Student: The target is the proteic killer suppression protein: MEIHFRDEYLEELAENKKFTGKPKFPEEVVIAYKKRIFQVKGAKGTQDLRQIKSLHFEKLKEKKFKDKYSIRLNKAYRLIFEIGKDDRLEIMIIEEINNHYA

The starting binder is a nanobody: QVQLQESGGGLVQPGGSLRLSCAASGFTFSDYFMYWVRQAPEKGLEWVSTISHKGTRTYYKDSVKGRFTVSRDNAKNTLYLQMNSLKPEDAAQYYCATFVRTSDGTKNYRGQGTQVTVSS

This is the structural model for those sequences.
């Protein structure tokens, strides 16, 4: 599945093995984020994501996240994104890493 | 009204080049990622390239990487696709597209397209 990043920090975090910038998230969240990006890149589309139960792929109901989705990183953190759809084409657009309880 | 109009398609030989343009209006162009997609006869819509809203990040389908270059001019509300070393498999109707946030949610907009034909 094609992944594009609205946030440059998150793109560097996903793609740079030696990212040395100031950390914004706990190490366990960063590890989970990198794993989730790898899993999404291997998926054919959102149907595949729904079948991977550990992702907890869901459409968000909060008004501030209208038309946005999440997958779980750990108990407290989730990855927030949009899905751009045109015909059978699906593109994930990464928005933010969000602390569910903050 | 969101409007997208592609131009610059044509007939070229294998190994040739074309530059596509997309004129945009009806939204704040500089706030949105822009996409190039294509459709060959009897094929589904295929993603080709993406450029970030400021033009600082670019993305390409593997089969076009190194041959195609996406760019934008936010002062002119125009998106470009430079296509070099064209192959027969690149022949398609090319569209620019975007996802615009509206009061009814995020909407996909796509132009009418421009035809690229590659033949000897």

Where do they meet?

Tutor: On a largely acidic surface. Numbering sequentially along each chain, binder F33, Y35, W47 and F99 cover target strands carrying H4, F5, K85, L89 and I91. CDR2 faces the target's helical E8 and E11, while binder L45, N108 and R110 surround target D86. All structures and outcomes here are computed predictions, not measurements.

Student: Each step modifies the best design so far, the parent. Binder K54, in CDR2, has no steady target contact. Does predicted binding rise after K54->R?

Tutor: Yes, it rises sharply. R54 forms a salt bridge with target E8, and binder Y35 gains a hydrogen bond to target D86. Arginine's broad charged group probably engages E8 more readily than lysine's. This becomes the parent.

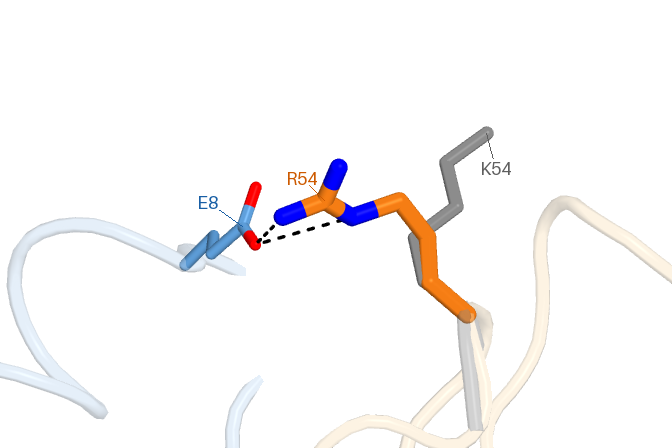
K54->R beside target E8, with the old side chain gray, the new orange and target residues blue. In every panel, a dashed line is a polar contact in that particular model; the text goes by what most predictions agree on, which may be fewer bonds.

Student: Binder N108, in CDR3, rests against target D86. Is predicted binding gained or reduced with N108->Y?

Tutor: Greatly reduced. No reliable pose emerges, so contacts cannot explain it, though tyrosine may be too bulky here.

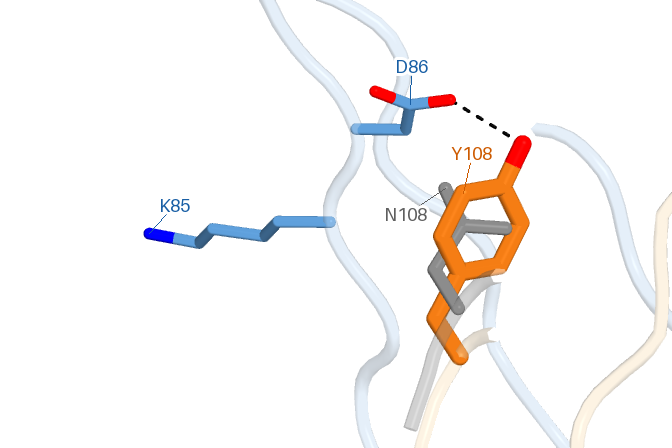
N108->Y with target K85 and D86.

Student: Binder Y59, in CDR2, hydrogen-bonds to target E11 and touches E15. Is Y59->R a predicted upgrade over the parent?

Tutor: No, it's a downgrade. R59 bonds to the backbone of target I3 instead. Positive charge apparently cannot replace tyrosine's fit against the helix.

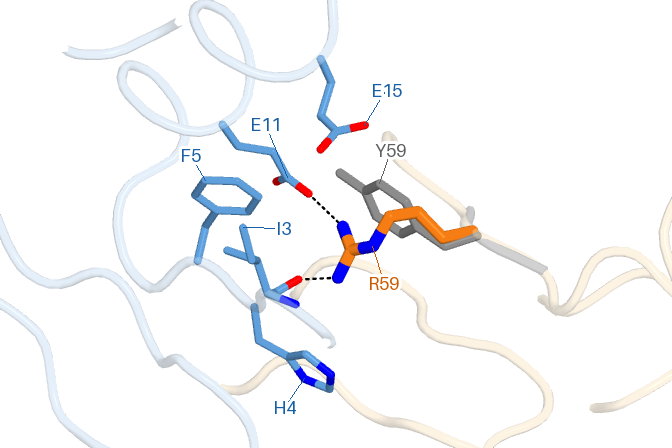
Y59->R with target I3, E11 and E15.

Student: In CDR2, T56 grazes target E8, while R57 lies against target E11 and E15 and pairs with E12. How do T56->S and R57->Q alter the modelled interaction?

Tutor: It is diminished. S56 grazes target E12, and Q57 still meets E11 and E15 but makes no salt bridge. The lost charge is a plausible cause, although neither replacement is isolated.

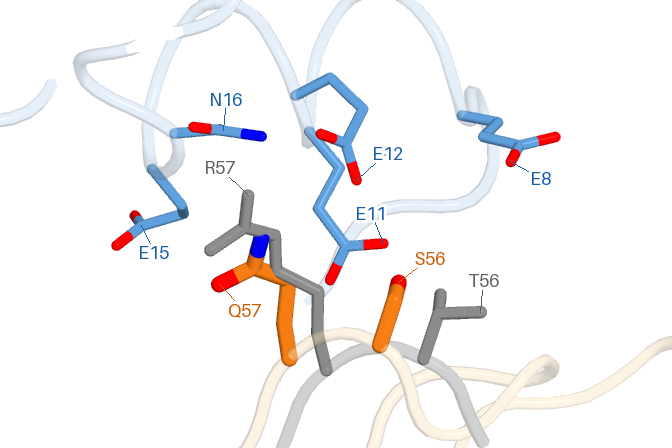
T56->S and R57->Q with target E8, E11, E12 and E15.

Student: Binder F33, in CDR1, sits against target H4 and I93. Can F33->K be expected to out-bind the parent?

Tutor: No, it falls far short. K33 touches target H4 and F5 and forms a salt bridge with E11, but leaves I93. The new charge pair probably cannot repay the loss of an aromatic ring.

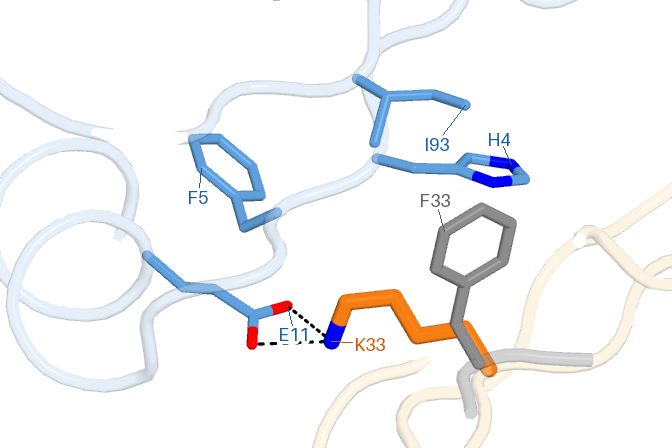
F33->K with target H4, F5, E11 and I93.

Student: If Y59->K replaces the tyrosine contacting target E11 and E15, is the modelled complex more or less stable?

Tutor: Less stable. K59 bonds to the target's I3 backbone and pairs with E15, but gives up E11. Tyrosine again seems to suit this spot better than a flexible cation.

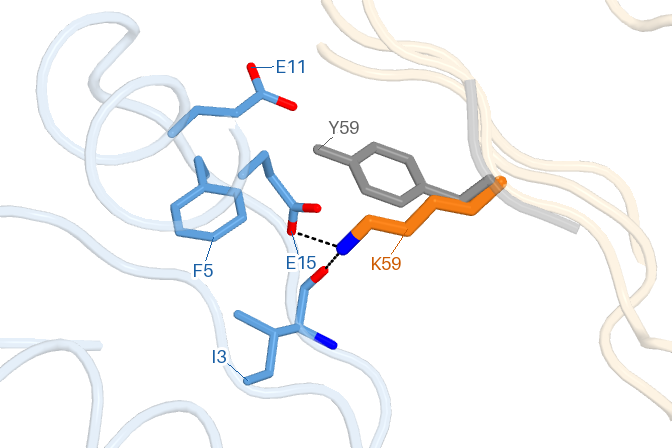
Y59->K with target I3, E11 and E15.

Student: Binder F99, in CDR3, covers target G84, K85, I91 and I93. Does computed binding rise after F99->N?

Tutor: No, it stays about flat. N99 keeps target I93 and adds a backbone hydrogen bond to R6, perhaps offsetting the lost packing. The parent retains F99.

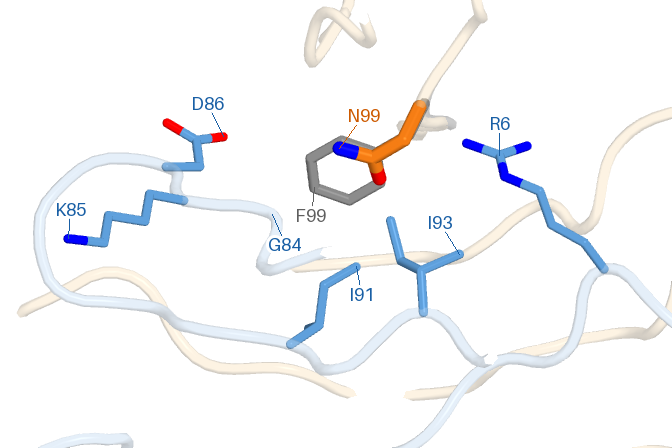
F99->N with target R6, G84, K85, I91 and I93.

Student: Its neighbor V100 has no lasting target contact. Is predicted binding gained or reduced with V100->I?

Tutor: Neither; it's essentially unchanged. I100 finds no steady partner either, which probably explains why. V100 stays.

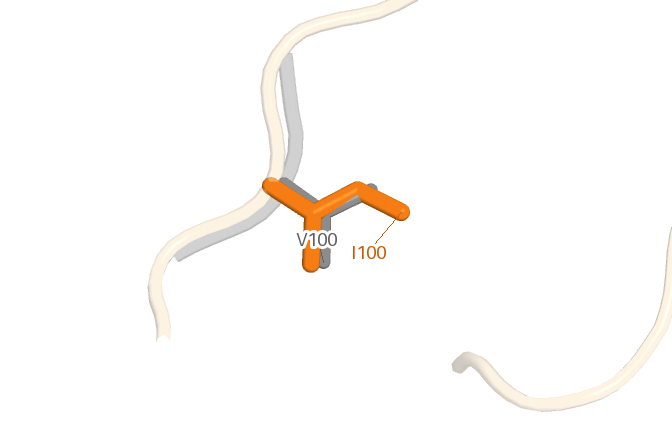
V100->I, with no target residue close enough to draw.

Student: Binder Y35, in CDR1, touches target H4 and I91 and hydrogen-bonds to D86; binder Y59 meets target E11 and E15. Is Y35->L with Y59->K a predicted upgrade?

Tutor: No, it's a downgrade. L35 retains only target H4, while K59 again reaches the I3 backbone and E15. Since Y59->K hurts alone, leucine's share is unclear.

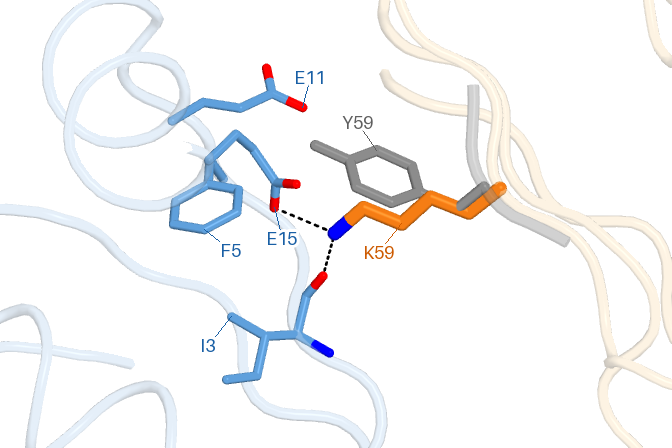
Y59->K, one of the paired replacements, with target I3, E11 and E15.

Student: Binder T106, in CDR3, hydrogen-bonds to target E82. How does T106->G alter the computed interaction?

Tutor: It is diminished. G106 only brushes target D67 and E82, and binder Y35 loses target D86. Glycine removes the hydroxyl and may loosen the loop.

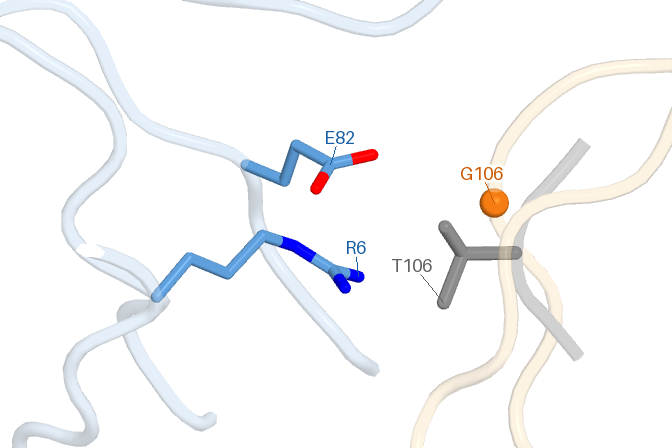
T106->G with target R6 and E82.

Student: Can F99->E, replacing the ring over target G84, K85, I91 and I93, out-bind the parent in the predictions?

Tutor: No, it falls far short, with no dependable pose. Since neutral asparagine is tolerated, the likely problem is negative charge beside the target's isoleucines and D86.

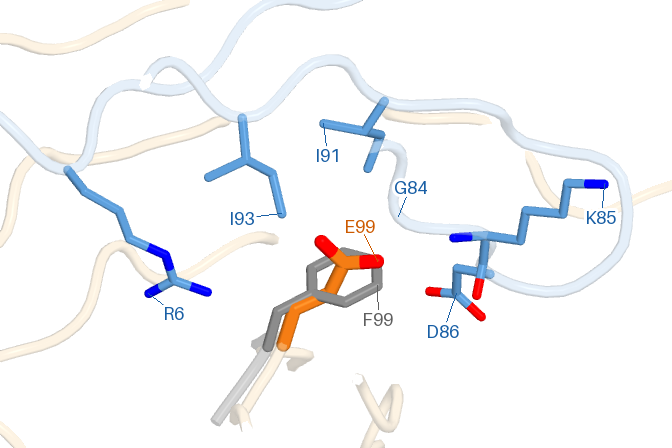
F99->E laid onto the parent's pose, with target K85, D86, I91 and I93.

Student: If Y35->H replaces the tyrosine touching target H4, D86 and I91, is the predicted complex more or less stable?

Tutor: Much less stable. H35 keeps only target I91, and binder R54 and R57 lose their salt bridges to target E8 and E12. The shorter side chain may fail to reach D86, letting the binder shift.

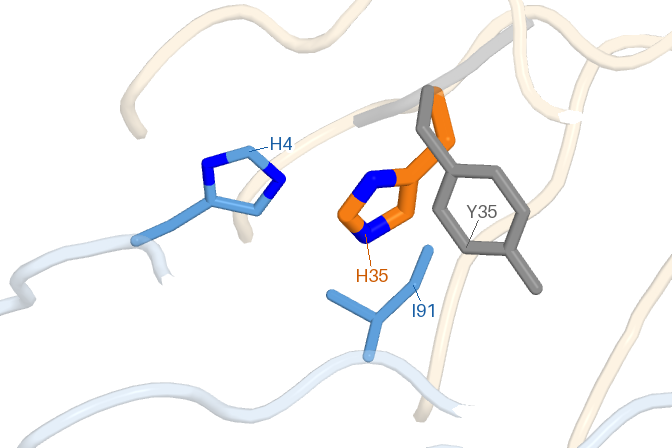
Y35->H with target H4 and I91.

Student: Does predicted binding rise after Y59->S, which shortens the side chain contacting target E11 and E15?

Tutor: No, it falls. S59 hydrogen-bonds to target E2 instead. Serine offers a hydroxyl but probably lacks the length to reach the helix.

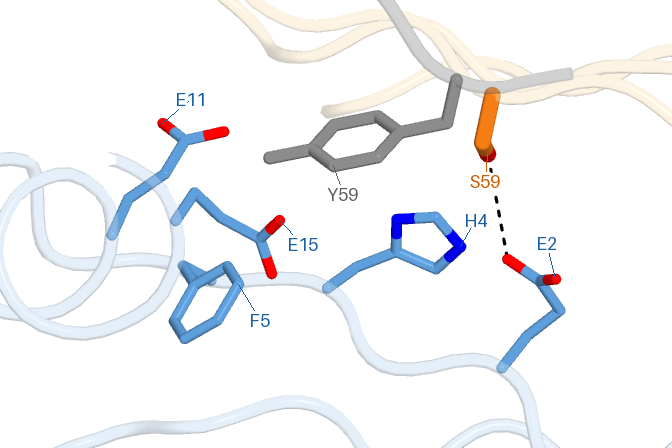
Y59->S with target E2, E11 and E15.

Student: Binder Y35 spans target H4, D86 and I91, and T50, in CDR2, hydrogen-bonds to target H4. Is modelled binding gained or reduced with Y35->Q and T50->V?

Tutor: Reduced. Q35 merely skims target H4, and V50 touches it without a hydrogen bond. Either loss could be responsible.

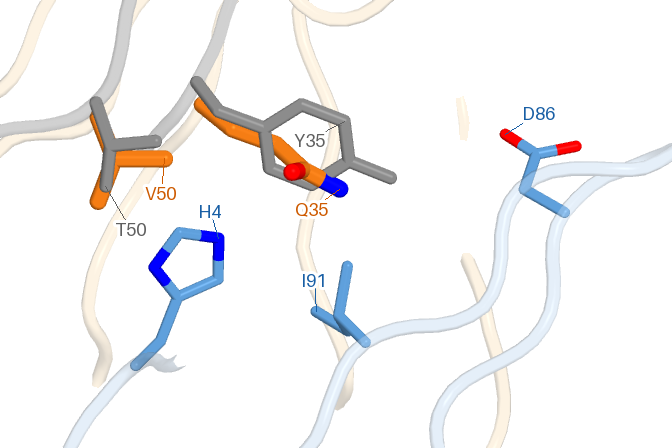
Y35->Q and T50->V with target H4, D86 and I91.

Student: Binder T50 bonds to target H4, and binder Y59 meets target E11 and E15. Is T50->Q with Y59->R an expected upgrade?

Tutor: No, it's a downgrade. Q50 bonds to the target's I3 backbone. R59 pairs with target E15 but approaches K41, which may repel it. Y59->R already hurts alone, so glutamine's effect is uncertain.

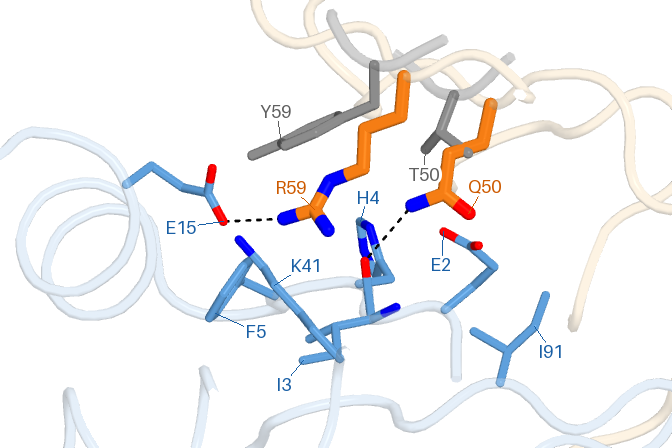
T50->Q and Y59->R with target I3, H4, E15 and K41.

Student: How does T106->H, replacing the threonine bonded to target E82, alter the predicted interaction?

Tutor: It is greatly diminished. Yet H106 hydrogen-bonds to both target R6 and E82, so its own contacts don't explain the drop. Binder Y35 and R101 lose packing against target D86 and R6, respectively, suggesting that the larger ring disturbs the fit.

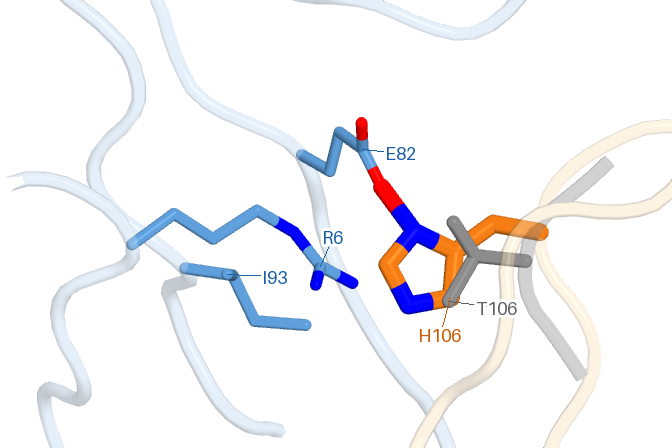
T106->H with target R6, E82 and I93.

Student: Binder R54 pairs with target E8, and binder F99 covers target G84, K85, I91 and I93. Can R54->I with F99->G be expected to out-bind the parent?

Tutor: No, it falls far short, and no trustworthy pose results. Removing both a salt bridge and a broad packing surface probably costs too much, but their shares cannot be separated.

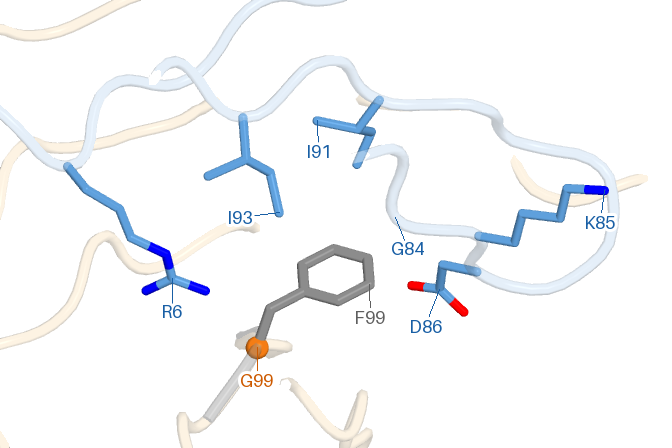
F99->G laid onto the parent's pose, with target G84, K85, I91 and I93.

Student: Binder F33 touches target H4 and I93, and H53, in CDR2, leans on target E8. With F33->Y and H53->K, is the modelled complex more or less stable?

Tutor: More stable. Y33 lies against target H4 and F5 and hydrogen-bonds to E11, while K53 bonds to the target's R6 backbone. Binder R57 adds a salt bridge to target E11, binder Y59 moves its hydrogen bond to target E15, and binder T50 leaves target H4. Tyrosine may help by reaching E11 while keeping a ring, but neither replacement can take sole credit. Both are carried forward.

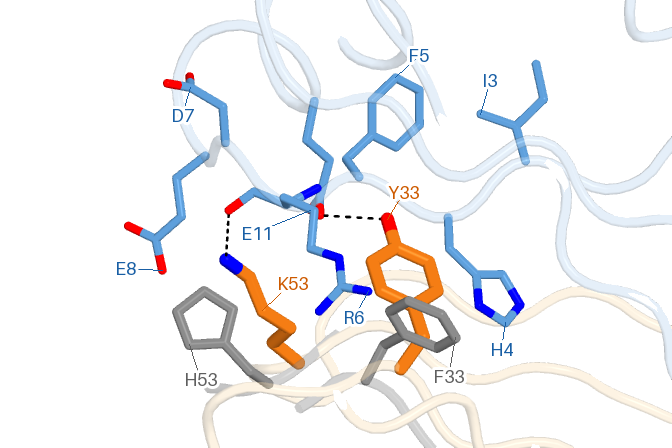
F33->Y and H53->K with target H4, F5, R6, E8 and E11.

Student: Which design is best overall?

Tutor: The one carrying F33->Y, H53->K and K54->R, predicted to bind far better than the start: QVQLQESGGGLVQPGGSLRLSCAASGFTFSDYYMYWVRQAPEKGLEWVSTISKRGTRTYYKDSVKGRFTVSRDNAKNTLYLQMNSLKPEDAAQYYCATFVRTSDGTKNYRGQGTQVTVSS

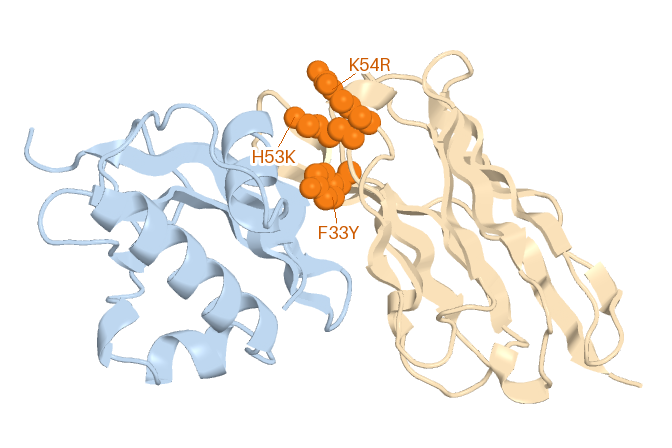
The final complex, with the target pale blue, the binder pale orange and the changed side chains as orange spheres.

Student: So what does this target want from a binder?

Tutor: The predictions favor arginines at binder positions 54 and 57, facing the target's acidic E8, E11 and E12. They also favor aromatic side chains: a ring at 33 over target H4, best as tyrosine together with K53; tyrosine at 35, spanning target H4, I91 and D86; and tyrosine at 59 beside the helix. In CDR3, they favor modest polar residues, threonine at 106 and asparagine at 108, while 99 accepts phenylalanine or asparagine and 100 accepts valine or isoleucine.

They disfavor negative charge at 99, shorter side chains at 35 or 59, glycine or histidine at 106, and tyrosine at 108. Acidic as the site is, trading the ring at 33 or 59 for a positive charge lowers predicted binding, even when a new salt bridge forms.